Substitutions in a minibinder against transcription elongation factor 1 homolog

The target was transcription elongation factor 1 homolog from Streptophytina.

Target sequence: MGKRKSTAKPAPKKRMDKLDTVFSCPFCGHGSSVECRIDMKNLIGEANCRICQESFSTTVNALSEAIDIYSEWIDECERVNHLEDDGDA

Starting minibinder, 93 residues: SRRRYDYAILAFALAEQFRDNPALAARFAERIRRRGPLPEVGLTRMFYYLALFYASGGSERARREVLAEARRYRRSPRYPASFADVIERLINQ

Predicted structure:
Amino acid sequence: MGKRKSTAKPAPKKRMDKLDTVFSCPFCGHGSSVECRIDMKNLIGEANCRICQESFSTTVNALSEAIDIYSEWIDECERVNHLEDDGDA
Amino acid sequence: SRRRYDYAILAFALAEQFRDNPALAARFAERIRRRGPLPEVGLTRMFYYLALFYASGGSERARREVLAEARRYRRSPRYPASFADVIERLINQ
Repeated sequence: MGKRKSTAKPAPKKRMDKLDTVFSCPFCGHGSSVECRIDMKNLIGEANCRICQESFSTTVNALSEAIDIYSEWIDECERVNHLEDDGDA
Repeated sequence: SRRRYDYAILAFALAEQFRDNPALAARFAERIRRRGPLPEVGLTRMFYYLALFYASGGSERARREVLAEARRYRRSPRYPASFADVIERLINQ
């Protein structure tokens, strides 16, 4: 009786982007500038910096979260840095 | 054309976010750990330890772990010394 009475409302209606998913941009360094989006229909994750407009996209799965997409971007940045000496003129 | 990422700038920006939001730091470390074994040297590895430091509220144990990692990166030919310098500065302030 009193237990069910908590009247706690399910707060989550649509928590697609959770406010804790805004990260610092690996290019410009601005904090809280990277927004991550997950398109579960197409299984695509995207990260975009609202300041310098650099962006990244990758494939995701049903368990992916924004942090995972951002971490993939960080790995890609590291990979590019290590390969740039081979591909440039 | 070639694009280079400034690891030190990124470390500074992430540290500011983690310092201001230790719960984010804890979540970041958790997701990195769940991805699988950490590389022996890599940005996500260093940032994992940095996140643990801020998630712990700057514990001395976590600080020592970050310092030990920074020494490894300082000796790696893949990372500039400035990267390790920034990491050490961040956790000592």

All structures and binding changes were computed from predicted interfaces, and none was measured.

1. The starting design served as the first template, the best design so far, and received A13K, R35D and L43V. Binder A13 lay near target S24 and G29, R35 formed salt bridges with target E72 and D75, and L43 rested against target I74 and E78. The predicted consequence was greatly weakened binding. No reliable pose emerged. Aspartate facing an acidic patch was a plausible cause, although the three effects could not be separated.

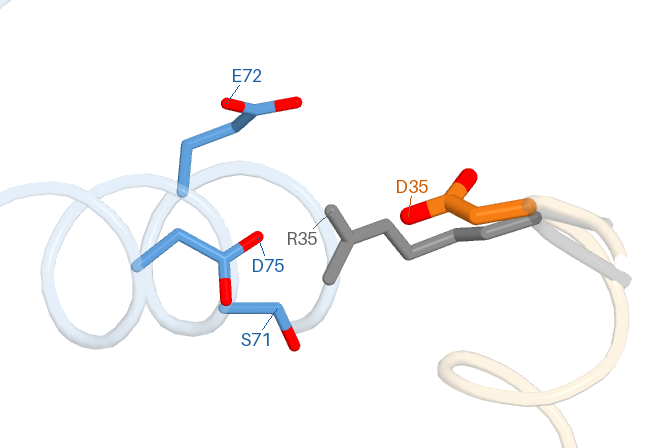
R35D laid onto the template's pose near target S71, E72 and D75, with the old side chain gray, the new one orange and target residues blue. The close-ups each come from a single predicted structure, whose polar contacts are dashed; a bond that most other predictions lack is treated as absent in the text.

2. G42S replaced a loop glycine that grazed target E78. Predicted affinity turned out much higher, and this candidate became the template. Serine also only grazed E78, so the contacts did not explain the gain. It may have restricted the flexible loop leading into the binder's third helix.

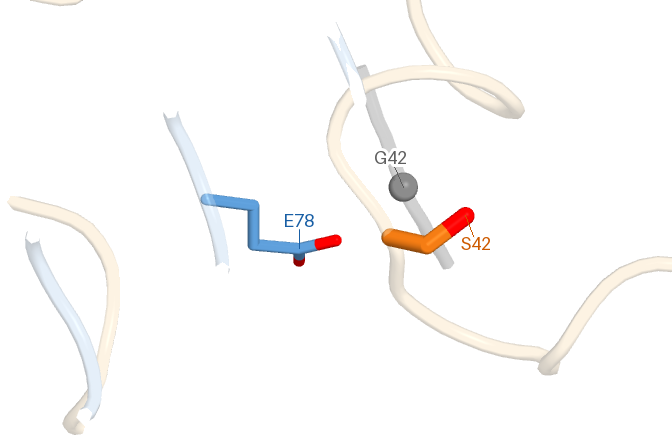
G42S beside target E78.

3. R4N and L43H were combined. Binder R4 touched target E84 and paired with D85, while L43 lay against target I74 and E78. Adding both was expected to make binding much weaker. The asparagine hydrogen-bonded to target N81 and the histidine to E78, which probably failed to compensate for the lost salt bridge and hydrophobic contact with I74.

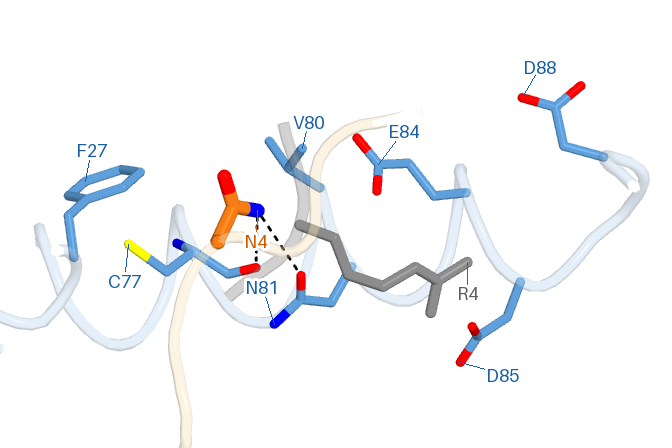
R4N with nearby target residues, including N81, E84 and D85.

4. Y7A and Q17N altered the first helix, where Y7 packed against and hydrogen-bonded to target N81, and Q17 met target F23 and bonded to the S24 backbone. Scoring placed the pair far below the template. Alanine kept no stable contact, and the shorter asparagine bonded to the target V22 backbone instead. Either loss of reach could have contributed.

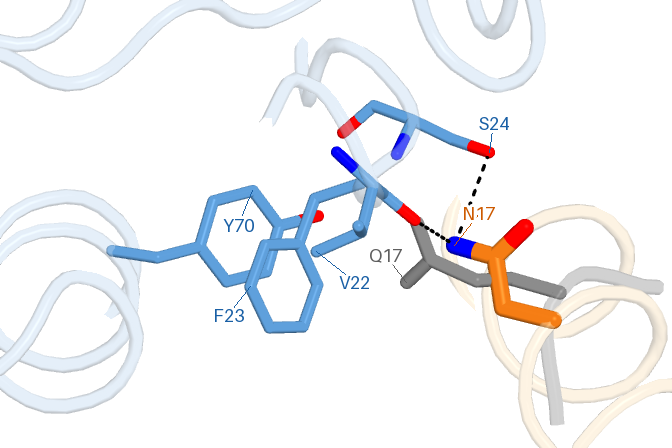
Q17N near target V22, F23, S24 and Y70.

5. Y7E alone replaced the tyrosine lying against target N81. Carrying it, the binder was predicted to bind much worse than the template. Glutamate retained a hydrogen bond to N81 but lost the packing, suggesting that the ring mattered, though added negative charge near an acidic target may also have hurt.

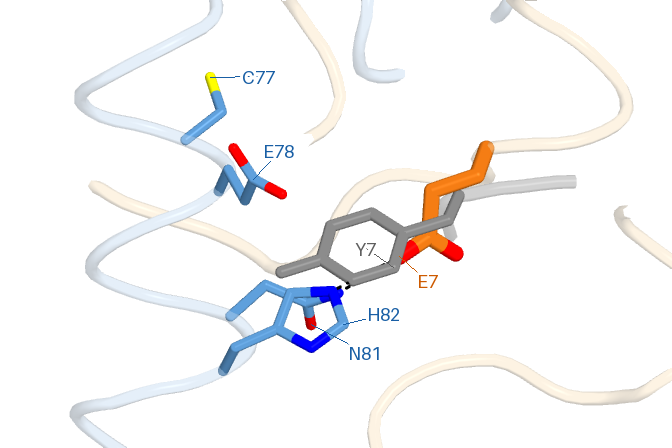
Y7E near target C77, E78, N81 and H82.

6. Q17L was paired with R35N. In the template, Q17 bonded to the target S24 backbone, and R35 engaged target S71 and formed a salt bridge with D75. The modelled consequence was sharply weakened binding. Leucine only packed against target V22 and F23, while asparagine bonded to D68. Both sites had lost their original polar contacts, a likely source of the decline.

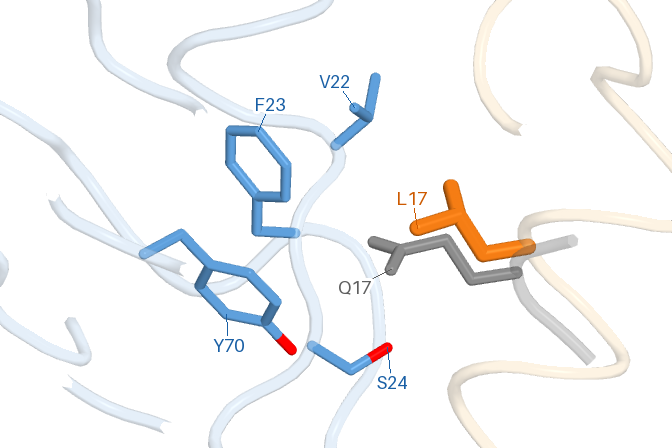
Q17L near target V22, F23, S24 and Y70.

7. R31A truncated a second-helix arginine that lay on target I67 and formed salt bridges with E65 and D68. Computed affinity came out lower. Alanine still touched I67, and binder R34 took up a bridge to D68, which may have partly offset the missing charge.

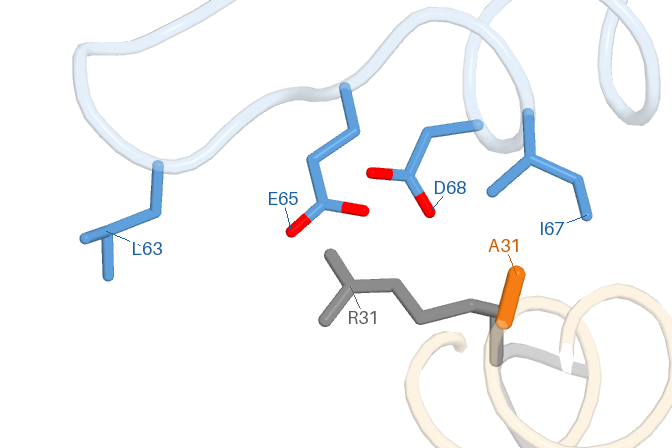
R31A near target L63, E65, I67 and D68.

8. R78Y changed a loop arginine that packed against and hydrogen-bonded to target H82. Adding it was expected to make binding far weaker. Tyrosine kept the packing without the hydrogen bond. Its rigid ring may have suited this loop poorly, although the contacts alone did not establish that.

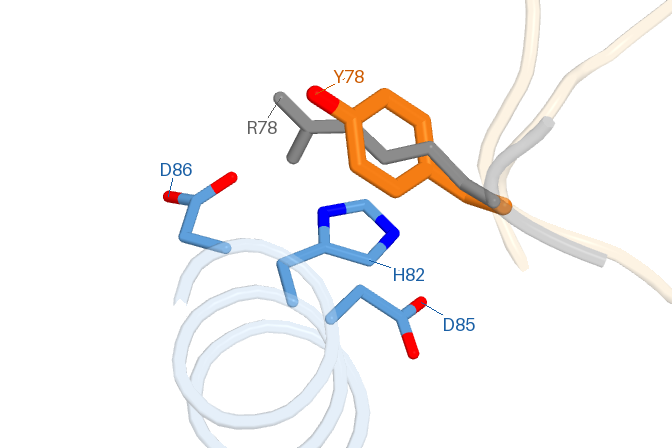
R78Y near target H82, D85 and D86.

9. F47W and R78F replaced binder residues in contact with target I74 and H82, respectively. The candidate scored far below the template. Tryptophan scarcely reached I74, and phenylalanine lay against H82 without a hydrogen bond. This was consistent with a penalty for aromatic rings at binder position 78, but poorer packing at 47 could have shared the responsibility.

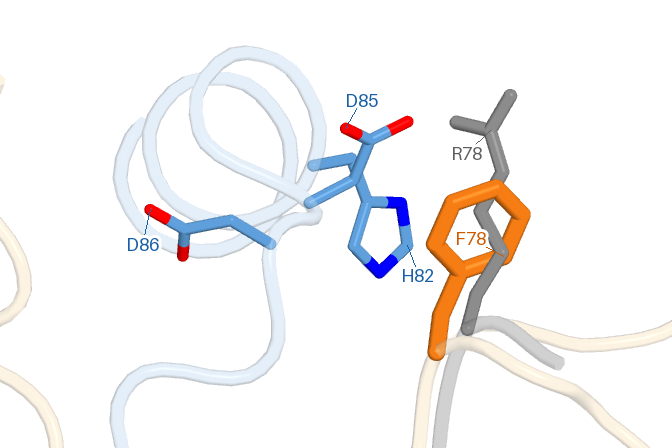
R78F near target H82, D85 and D86.

10. Q17I exchanged the glutamine that touched target F23 and bonded to the S24 backbone. With it, the binder was predicted to bind worse than the template. Isoleucine packed against both residues, but its side chain could not hydrogen-bond, suggesting that this exposed stretch of target backbone preferred a polar partner.

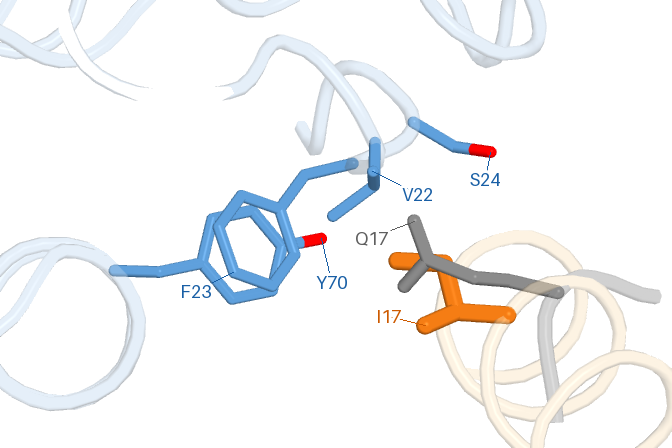
Q17I near target V22, F23, S24 and Y70.

11. R3N replaced an arginine in the binder's N-terminal loop that formed a salt bridge with target E54. The computed consequence was weakened binding. The short, neutral asparagine merely brushed target E84, so the missing charge pair was the likely reason.

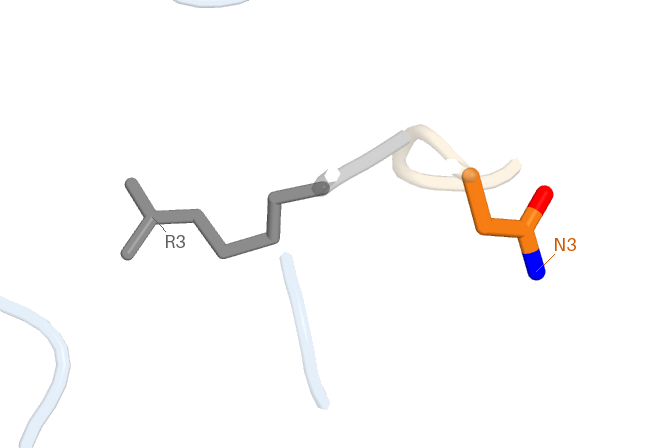
R3N with the old binder laid onto the new pose and no target residue close enough to be drawn.

12. S42Q lengthened the loop serine at the fringe of target E78. Modelled affinity turned out lower. Glutamine gained a hydrogen bond to target D75, while binder A13 lost contact with target G29. The contacts gave no clear explanation, though ordering a long, flexible side chain may have cost more than the bond returned.

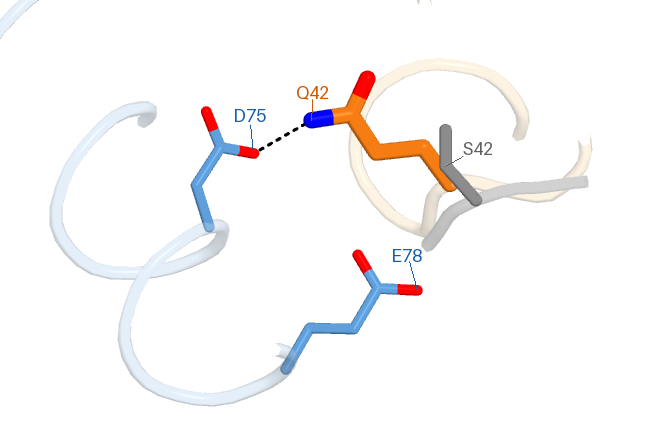
S42Q near target D75 and E78.

13. R78I placed a branched aliphatic residue where arginine had touched and hydrogen-bonded to target H82. Adding it was expected to leave binding about the same, and the template was retained. Isoleucine kept only the packing. The charge and side-chain bond thus appeared dispensable, pointing to ring shape or bulk as the difficulty with the aromatic substitutions.

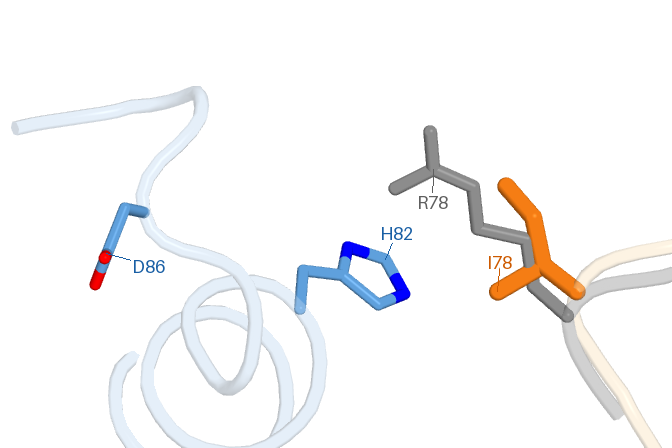
R78I near target H82 and D86.

14. R2K and Y79N altered two loops, in which R2 formed a salt bridge with target D88 and Y79 hydrogen-bonded to target E78. Scoring put the pair below the template. Lysine preserved the bridge, whereas asparagine hardly reached E78. This made Y79N the likelier cause, although it was not tested alone and binder A13 and Q17 also lost bonds to target S24.

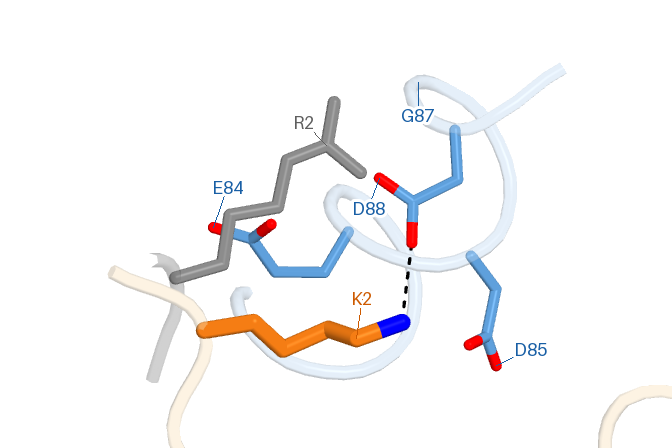
R2K near target E84, D85, G87 and D88.

15. Y5V was combined with T44L. Binder Y5 covered target P26, F27, C77 and V80, and T44 hydrogen-bonded to target D75. Carrying both, the binder was predicted to bind better and became the template. Valine kept all of that packing except V80, and leucine spread across target S71, I74 and D75. Broader coverage of this helix plausibly helped, but neither substitution was isolated.

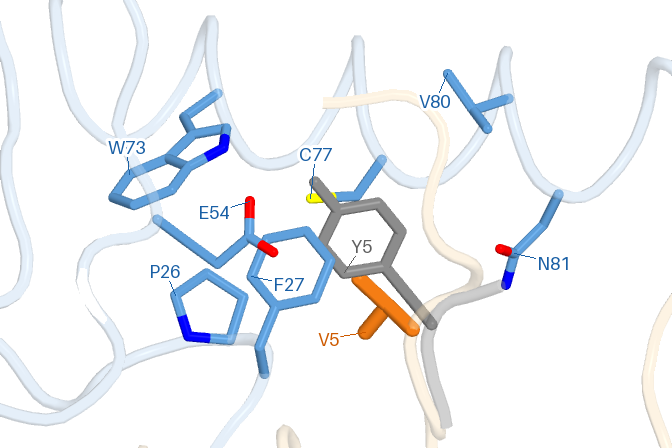
Y5V with nearby target residues, including P26, F27, C77 and V80.

16. F47I replaced the third-helix phenylalanine resting on target I74. The predicted consequence was essentially preserved binding, and the template stayed unchanged. Isoleucine maintained the contact, suggesting that the site needed hydrophobic packing but not necessarily a ring.

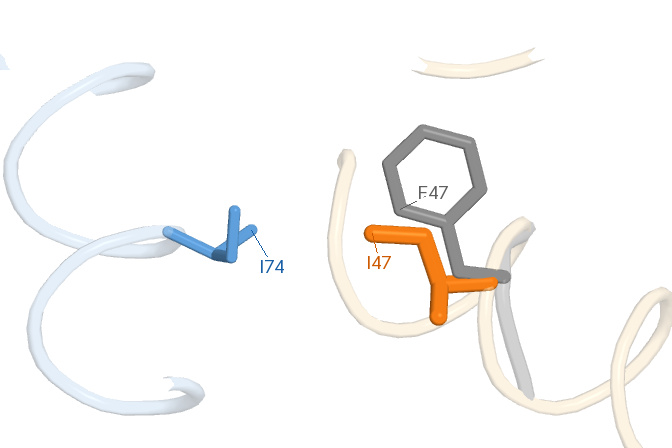
F47I beside target I74, with the old binder laid onto the new pose.

17. V5Y, Q17V and F28W were introduced together. Binder V5 touched target P26, F27 and C77, Q17 bonded to the target backbone at V22 and S24, and F28 lay against target I67 and Y70. Predicted affinity came out lower. Tyrosine regained target V80, and tryptophan added contact with target F23 and a bond to S71, but valine at 17 only packed against V22. The lost backbone bonds may have outweighed these additions, in line with the other Q17 variants.

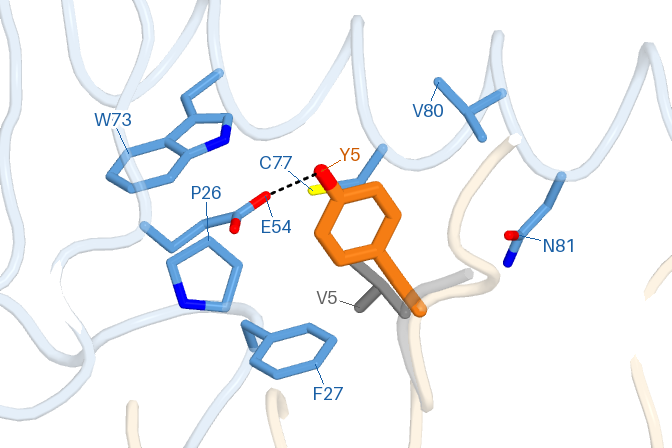
V5Y with nearby target residues, including P26, F27, C77 and V80.

18. R2P, L14V and I32M were combined. Binder R2 now only skirted target V80 and E84, L14 rested on target Y70, and I32 barely reached target S71. Adding all three was expected to make binding tighter, and the candidate became the template. Proline packed against V80 and methionine against S71, while valine drew back from Y70, which gained a hydrogen bond with binder Q17. Closer packing or the new bond could have accounted for the gain, but individual effects were unresolved.

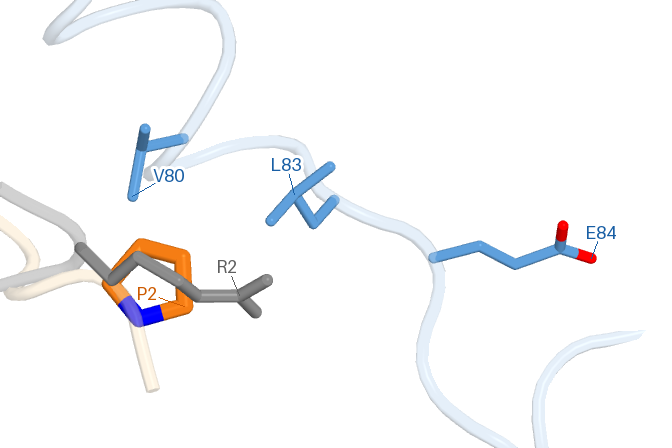
R2P near target V80, L83 and E84.

Candidate 18 was the best design overall, carrying R2P, Y5V, L14V, I32M, G42S and T44L. Its interface was modelled with confidence, and it was predicted to bind far better than the starting design.

Final sequence: SPRRVDYAILAFAVAEQFRDNPALAARFAERMRRRGPLPEVSLLRMFYYLALFYASGGSERARREVLAEARRYRRSPRYPASFADVIERLINQ

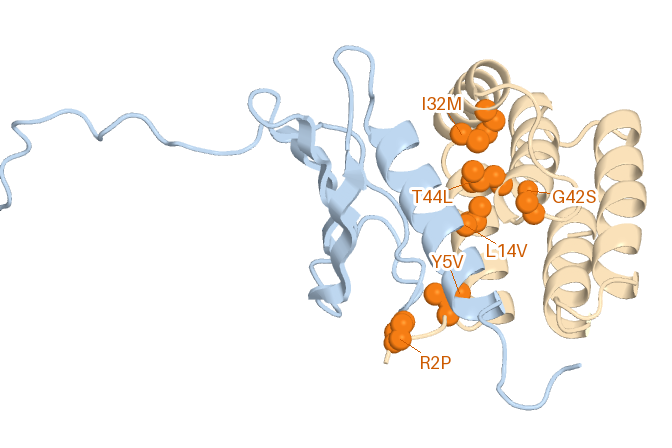
The final complex, with the target pale blue, the binder pale orange and side chains that differ from the start as orange spheres.

The predictions favored a binder that covered the target helix from I67 to H82 with hydrophobic side chains. Binder L24 and F28 met target I67, M32 met target S71, and L43, L44 and F47 gathered around target I74, with isoleucine serving about equally at 47. Around this surface, arginines matched the target's acids: binder R3 with E54, R27 with E65, R31 with E65 and D68, and R35 with E72 and D75.

At the edges, the predictions favored glutamine at binder position 17 to reach the target S24 backbone, and tyrosines at 7 and probably 79 for target N81 and E78. Serine was preferred to glycine or glutamine at 42, and valine sufficed at 5 for the patch of target P26, F27 and C77. They disfavored removing the charge from binder R3, R31 or probably R35, making position 17 shorter or nonpolar, and placing an aromatic ring at 78, where arginine or isoleucine served against target H82.